User: How does this starting minibinder sit on its target, a DUF7684 family protein from Burkholderiales?

Target: MKTPDASTAAAATFYLHLRPEAPPPVLHVPRPFRCVLVLETNVGAFWQAAVSDWLVASGCLYALAVGPACSSWDDAIDMAVLERFDFGDIPEESLVMTTWHEHDTLGEVFEFAKLWAHHSTEPLVATLLLHIAADPREAQMLEAFAAA

Starting binder: ELSEEEEEELLELLKERLAENFEKMWAMKGHDPPNSPSPSEKIERYFEVIDEHPEFYVERFLRILERIEEEEEEEEEQ

Co-folded model of the target and the binder:
Amino acid sequence: MKTPDASTAAAATFYLHLRPEAPPPVLHVPRPFRCVLVLETNVGAFWQAAVSDWLVASGCLYALAVGPACSSWDDAIDMAVLERFDFGDIPEESLVMTTWHEHDTLGEVFEFAKLWAHHSTEPLVATLLLHIAADPREAQMLEAFAAA
Amino acid sequence: ELSEEEEEELLELLKERLAENFEKMWAMKGHDPPNSPSPSEKIERYFEVIDEHPEFYVERFLRILERIEEEEEEEEEQ
């Protein structure tokens, strides 16, 4: 019998709720990972930049943003990568893929994350559901991701 | 210690570095569908951030140049 390669996108799923302006914690998600940013509210630009820096430093190589102002999160993550490399050359293995999903349902974004959100050189070993909201919805979020 | 003219020159060099390397990054990501925002639009937004905080980015760029010089010196010693 042959086991699947640990590089499959859905092998491990993690949930983190982050309230706007809260300091991000130390992540224990295996690297490298993909992140679905599930956005429920607008946030301040300084905090958005800090979270984006933290996400890239934590080992995210594919970020999918859905919800209000999701394109601004795409911008912030791209800038975080540029700054991490001193605005210089970015090796392909360190490239962070980004997408934003203004018109998709959460289920459609979760399906995209499972089926299409691959990195060109690095197998993504985990998926983080990063929920930017006033209140957590862990069970609902994990059930929605599993059903997608 | 930096004149106003020197600071402007450093910011222009930083912006050139950013634009060149963002375009390379954009090309590697393959963001070329017909309705995607252009890389020029994103670059201009990043320039606005730099222009809003010029002293911060001048200091940051000077530290970047210092690291490049240190790396070159270490390579010459090997």
């Amino acid at each position: 019998m042959k086991t699947p390669d640990a590089s499959t996108a859905a092998a491990a799923t993690f949930y983190l709720h982050l309230r706007p302006e809260a300091p991000p914690p130390v992540l224990h998600v295996p690297r490298p990972f993909r992140c679905v940013l599930v956005l429920e509210t607008n946030v301040g630009a300084f905090w958005q930049a800090a979270v984006s820096d933290w996400l890239v430093a934590s080992g995210c190589l594919y970020a999918l943003a859905v919800g209000p102002a999701c394109s601004s999160w795409d911008d912030a993550i791209d800038m975080a990568v540029l700054e991490r490399f001193d605005f210089g050359d970015i090796p392909e293995e360190s490239l962070v893929m980004t997408t934003w999903h203004e018109h998709d349902t959460l289920g459609e974004v979760f399906e995209f994350a499972k089926l299409w959100a691959h990195h060109s050189t690095e197998p993504l070993v985990a998926t983080l559901l990063l929920h930017i909201a006033a209140d957590p919805r862990e069970a609902q979020m994990l059930e929605a991701f599993a059903a997608a | 210690e930096l004149s106003e003219e020197e600071e402007e020159e450093l910011l222009e060099l930083l912006k050139e570095r950013l634009a060149e390397n963002f375009e390379k990054m954009w090309a590697m990501k393959g963001h070329d569908p017909p309705n995607s925002p252009s890389p020029s639009e994103k670059i201009e937004r990043y320039f606005e951030v730099i222009d809003e905080h010029p002293e911060f980015y001048v200091e940051r760029f000077l530290r970047i140049l210092e690291r490049i010089e240190e790396e070159e010196e270490e390579e010459e010693e090997q």

Expert: Every structure and outcome here is an in silico prediction, with binding judged by a model's interface score rather than measured.

The binder has three helices. Helix 1 lays Leu14, Leu18, Phe22 and Met25 across a hydrophobic patch that includes the target's Met79, Leu82 and Phe87, while its Lys29 reaches the target's Asp78 and a neighbouring strand. The following loop passes the target's Trp100. From helix 2, Lys42 and Arg45 meet a cluster of target aspartates, and from helix 3, Arg60 and Arg67 pair with the target's Glu83 and Asp86.

User: The first step is L14Y, in helix 1. What happens?

Expert: The modelled interaction gets stronger, and this becomes the current lead. Leucine rests against the target's Phe87; tyrosine keeps that contact and adds a hydrogen bond to the target's Glu83. A ring tipped with a hydroxyl plausibly suits this border between hydrophobic and acidic surface. Elsewhere, the binder's Arg17 loses its backbone hydrogen bonds to the target, while its His53 and Phe56 reach the target's Phe46.

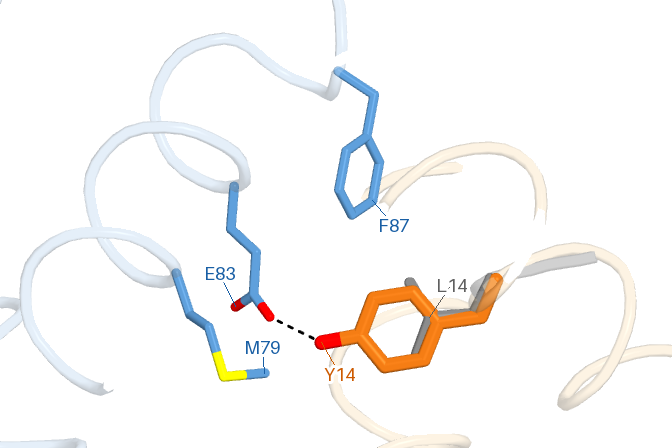
L14Y near target Met79, Glu83 and Phe87, with the old side chain gray, the new one orange and target residues blue. These views use one predicted model apiece and draw its polar contacts as dashes; only those that persist from model to model count as bonds in the text.

User: What about R60K, in helix 3?

Expert: It is inferior by the score. Arginine forms salt bridges with the target's Asp53 and Glu83, and so does lysine, so the contacts don't explain the drop. Arginine's broader charged group may span these acids better.

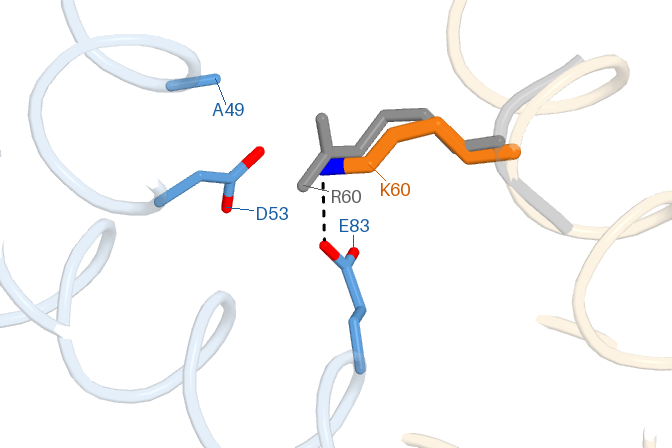
R60K with target Ala49, Asp53 and Glu83.

User: And returning to position 14 with Y14I?

Expert: That is expected to hurt badly. Isoleucine still touches the target's Phe87 but cannot hydrogen bond to Glu83. Leucine lacks that bond too, which supports the idea that tyrosine's hydroxyl matters, though its ring may also contribute.

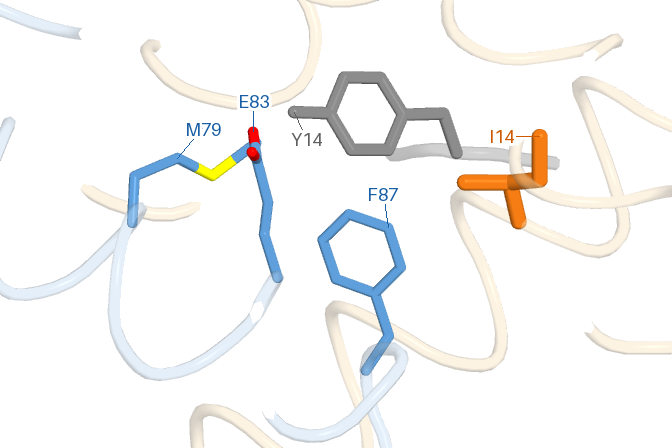
Y14I beside target Met79, Glu83 and Phe87.

User: How does H53R fare, in the loop between helices 2 and 3?

Expert: The modelled interaction weakens. Histidine lies against the target's Phe46, whereas arginine touches Ala45 instead. Giving up a ring-to-ring contact for a charge with no acidic partner is probably a poor exchange.

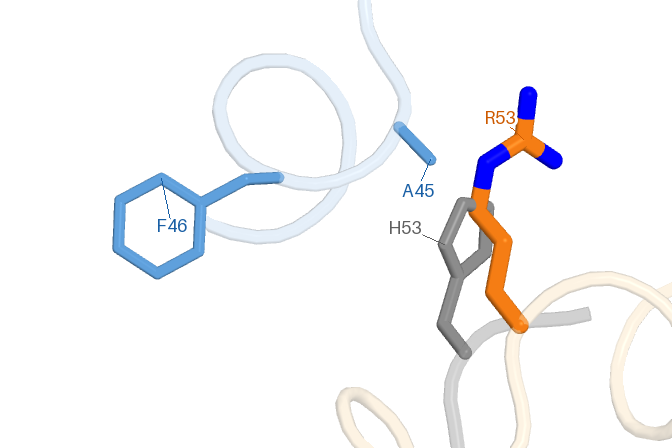
H53R next to target Ala45 and Phe46.

User: What does P34I do, in the loop after helix 1?

Expert: It is superior by the score and joins Tyr14 in the current lead. Proline has no lasting contact with the target, but isoleucine reaches its Thr99, His101 and Phe112. The binder's Asn35 also gains a hydrogen bond to the target's Trp100. The branched hydrophobic side chain seems to anchor the loop on unused surface, even though the binder's Asp32 now sits near the target's like-charged Asp74.

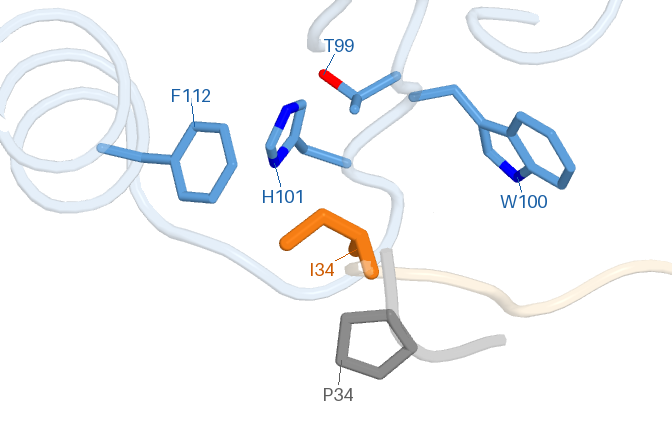
P34I among target Thr99, Trp100, His101 and Phe112.

User: Suppose the change is K29T, near the end of helix 1.

Expert: Predicted binding becomes much weaker. Lysine forms a salt bridge with the target's Asp78, lies along Leu95 and Met97, and hydrogen bonds to Thr98 and the Val96 backbone. Threonine, short and uncharged, retains only the Leu95 contact.

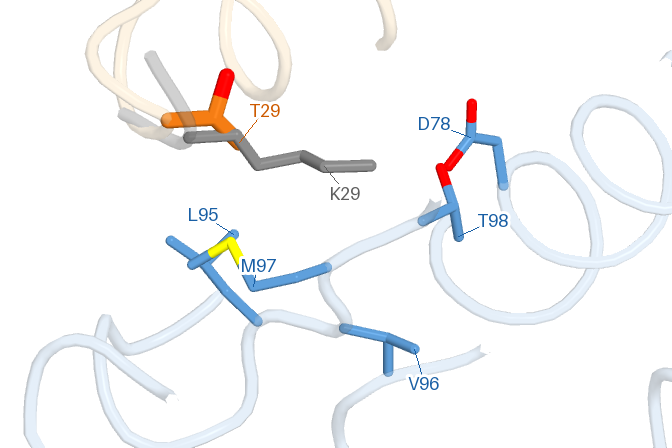
K29T with target Asp78, Leu95, Val96, Met97 and Thr98.

User: What comes of I64N, in helix 3?

Expert: It is expected to hurt. Isoleucine fits against the target's Glu83, Asp86 and Phe87, which asparagine merely grazes. Despite the acids nearby, this spot appears to favor nonpolar bulk.

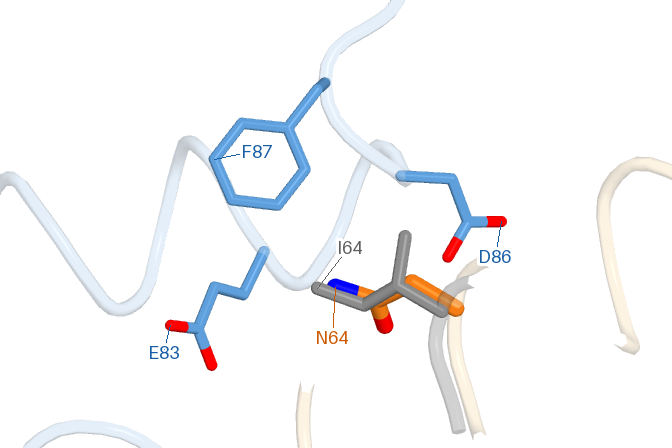
I64N facing target Glu83, Asp86 and Phe87.

User: And K42A, in helix 2?

Expert: The design is far inferior by the score. Lysine forms salt bridges with the target's Asp74, Asp75 and Asp78, while alanine makes no consistent contact. The change removes both charge and bulk, so this step alone cannot say which matters.

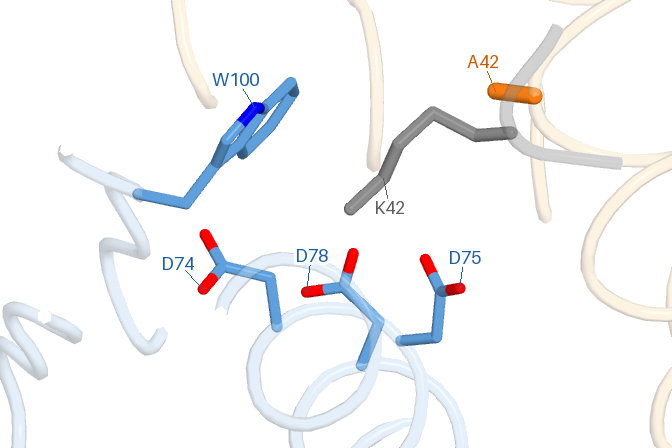
K42A near target Asp74, Asp75, Asp78 and Trp100.

User: What if helix 1 gains a hydroxyl through F22Y?

Expert: The modelled interaction gets weaker. Phenylalanine sits against the target's Leu82; tyrosine also touches Asp78 and Met79, but gains no hydrogen bond to the target. Its hydroxyl may be awkward to bury there. The binder's Ile34 also loses touch with the target's Thr99 and His101.

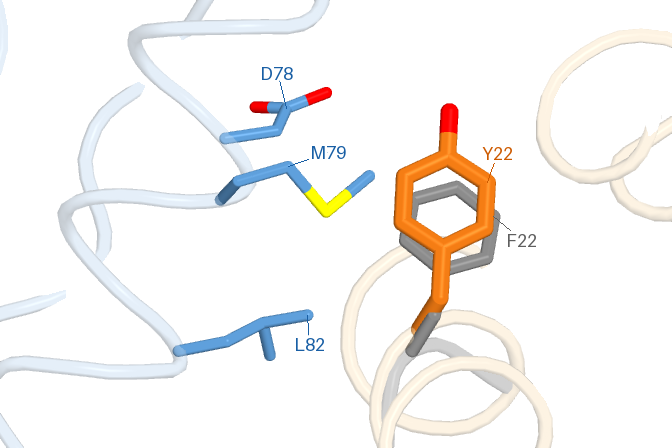
F22Y against target Asp78, Met79 and Leu82.

User: How does K42I compare with the current lead?

Expert: It is about level by the score, so Lys42 stays. Isoleucine gives up the salt bridges and only brushes the target's Asp75 and Trp100. Those bridges therefore look dispensable, and alanine's large loss may have more to do with missing bulk, though the contacts don't settle it.

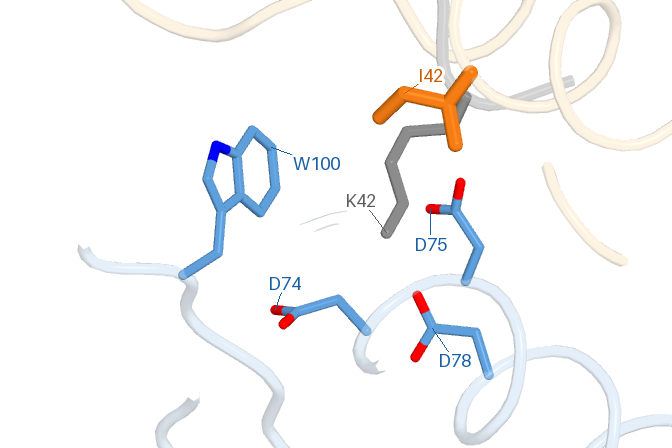
K42I near target Asp74, Asp75, Asp78 and Trp100.

User: What about reversing a charge with K29D?

Expert: That is expected to hurt a great deal. Aspartate touches only the target's Met97, losing lysine's hydrogen bonds and its salt bridge to Asp78. Repulsion may contribute, but neutral threonine also fares very poorly, so the shared cause is probably the loss of lysine's reach and positive tip.

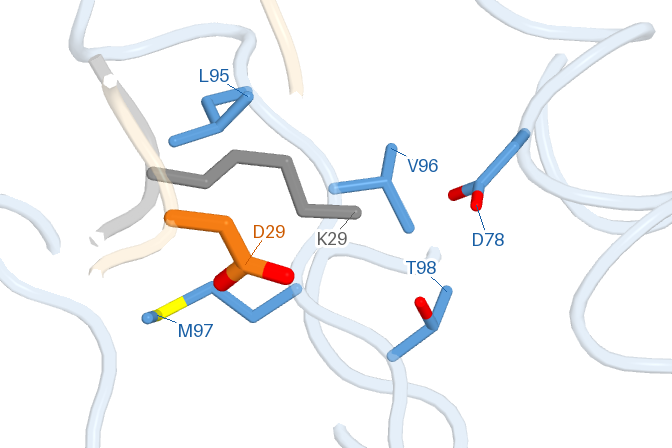
K29D with target Asp78, Leu95, Val96, Met97 and Thr98.

User: What happens with I50W, in helix 2?

Expert: The modelled interaction becomes far weaker. Isoleucine contacts the target's Met79, whereas tryptophan lies against Ala45 and Phe46, and the whole binder shifts. Its Tyr14 loses the target's Glu83 and Phe87, and new contacts elsewhere do not compensate. The large ring is probably too much for the original fit.

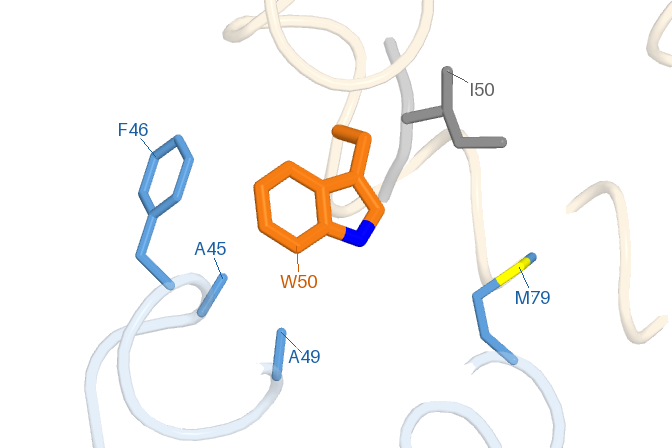
I50W among target Ala45, Phe46, Ala49 and Met79.

User: And I68Q, further along helix 3?

Expert: Predicted binding is essentially unchanged, and the current lead keeps Ile68. Isoleucine leans on the target's Asp86, while glutamine hydrogen bonds to that residue's backbone. The binder's Arg67 meanwhile loses its bond to the target's Glu83 backbone, so gains and losses may cancel.

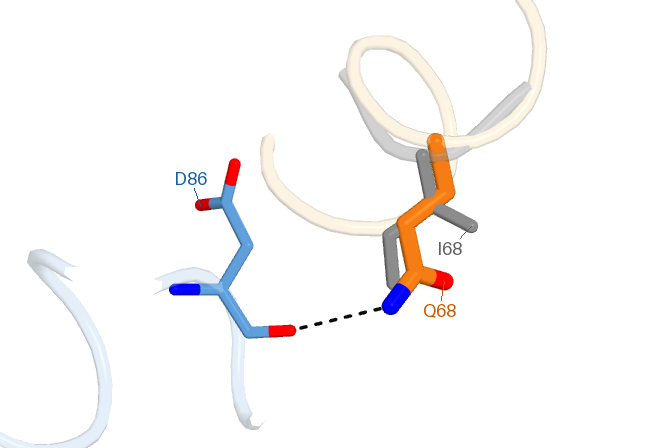
I68Q beside target Asp86.

User: The binder's Asp32 is close to the target's Asp74. What does D32V do?

Expert: It is inferior by the score. Valine removes the like-charge pairing, but also loses aspartate's contact with the target's Thr99. The binder's Ile34 comes away from the target's Thr99, His101 and Phe112 as well. Aspartate may help shape the loop in a way that outweighs any repulsion.

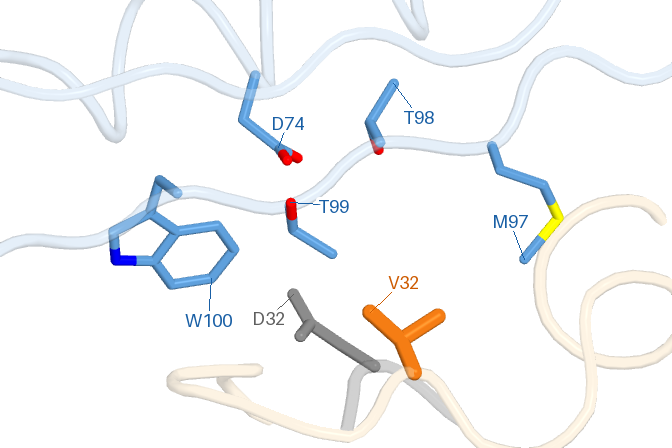
D32V near target Asp74, Met97, Thr98, Thr99 and Trp100.

User: How does N21D turn out, in helix 1?

Expert: The modelled interaction weakens sharply. Asparagine touches the target's Phe87 and hydrogen bonds to its backbone. Aspartate keeps the touch, but its side chain cannot donate that bond, and it brings negative charge to an already acidic target, which may be the greater cost.

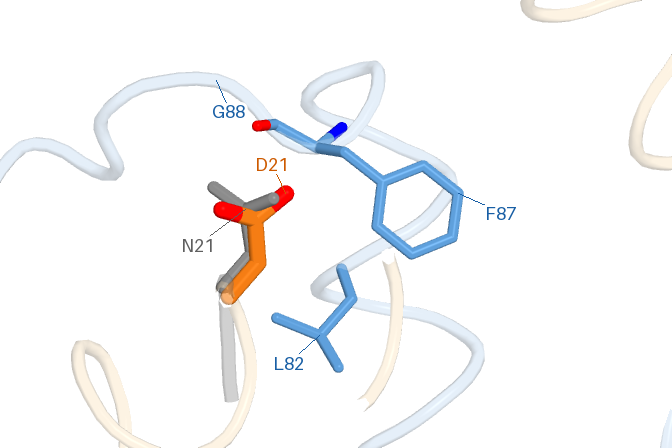
N21D with target Leu82, Phe87 and Gly88.

User: What is the effect of R45Y, in helix 2?

Expert: It is expected to hurt considerably. Arginine lies against the target's Trp100 and Asp75, forming a salt bridge with the latter. Tyrosine only skims Asp75. A flexible, positively charged side chain can apparently serve both neighbours in a way this rigid ring cannot.

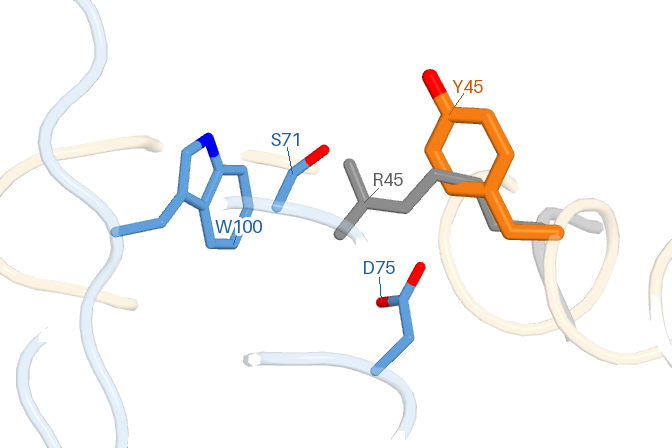
R45Y near target Ser71, Asp75 and Trp100.

User: And Y57P, in helix 3?

Expert: By the score, it is greatly inferior. Tyrosine rests on the target's Met79, while proline has no stable contact with the target. Proline also lacks the backbone hydrogen that helices use for bonding, so it may distort the binder as well.

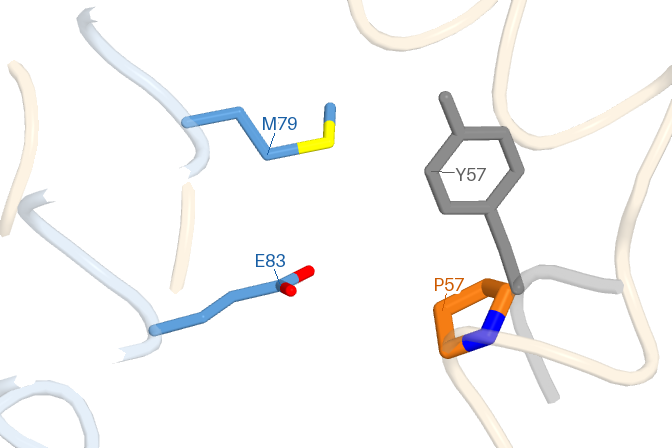
Y57P facing target Met79 and Glu83.

User: What about shortening a side chain in that helix with E71D?

Expert: It is expected to make little difference, and Glu71 stays. Either acid sits near the target's Asp86, so the like-charge pairing persists. This step says nothing about removing the charge.

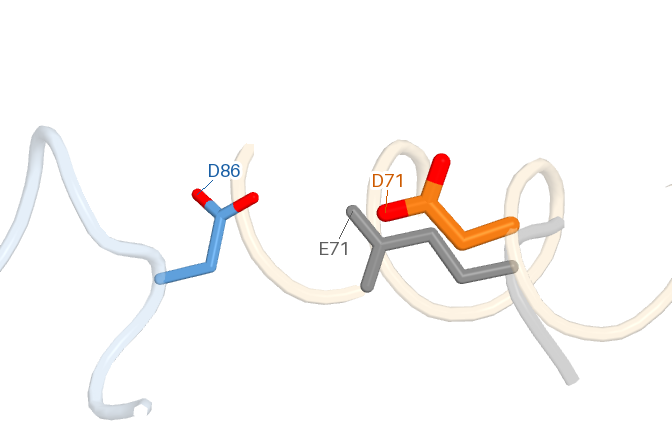
E71D beside target Asp86.

User: What does Y46M do, in helix 2?

Expert: The modelled interaction gets stronger, and the change is carried forward. Tyrosine touches the target's Asp75, Asp78 and Met79 and hydrogen bonds to Asp78. Methionine keeps only the contacts with Asp75 and Met79, so the contacts don't explain the gain. A slimmer, flexible side chain may settle more comfortably beside Met79.

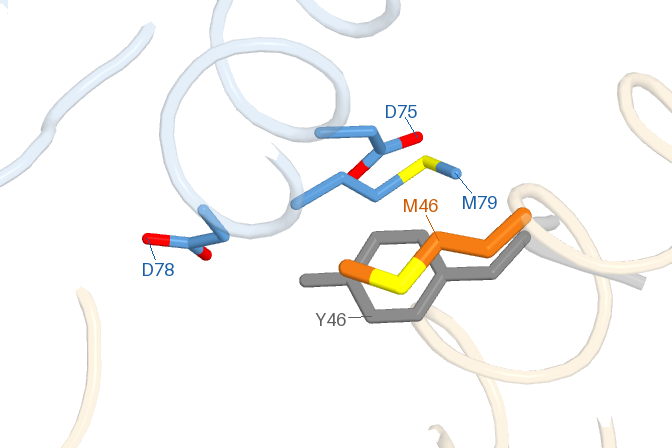
Y46M with target Asp75, Asp78 and Met79.

User: Which design comes out best overall?

Expert: The one carrying L14Y+P34I+Y46M. It is far superior to the start by the score, and its interface is predicted with confidence.

Final binder: ELSEEEEEELLELYKERLAENFEKMWAMKGHDPINSPSPSEKIERMFEVIDEHPEFYVERFLRILERIEEEEEEEEEQ

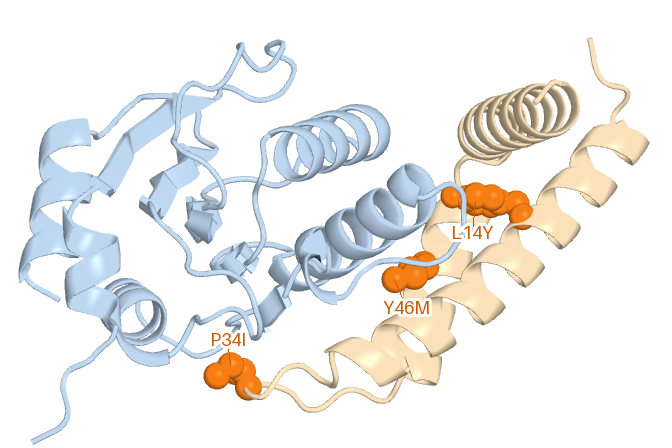
The final complex, with the target pale blue, the binder pale orange and the side chains that differ from the start as orange spheres.

User: So what does this target want from a binder?

Expert: The predictions favor close hydrophobic cover of the target's Met79, Leu82 and Phe87, surrounded by well-placed polar groups. On the binder, that cover includes Phe22, Met46, Ile50, Tyr57 and Ile64. Tyr14 bridges the target's Phe87 and Glu83, and neutral Asn21 is preferred beside Phe87. In the binder's loops, Ile34 reaches the target's Thr99, His101 and Phe112, apparently supported by Asp32, while His53 offers a ring to the target's Phe46.

They also favor long, positive side chains at particular binder positions: Lys29 for the target's Asp78 and adjoining strand, Arg45 for its Asp75 and Trp100, and Arg60 for its Asp53 and Glu83. Binder position 42 seems to need bulk more than charge, while position 68 tolerates glutamine and position 71 either acid.

The changes they disfavor most on the binder are isoleucine at 14, aspartate at 21, short side chains at 29, alanine at 42, tyrosine at 45, tryptophan at 50 and proline at 57. Added polarity at 22 or 64 is also expected to hurt. More contacts do not guarantee stronger predicted binding: tyrosine touches more of the target at both 22 and 46, yet phenylalanine and methionine, respectively, are favored.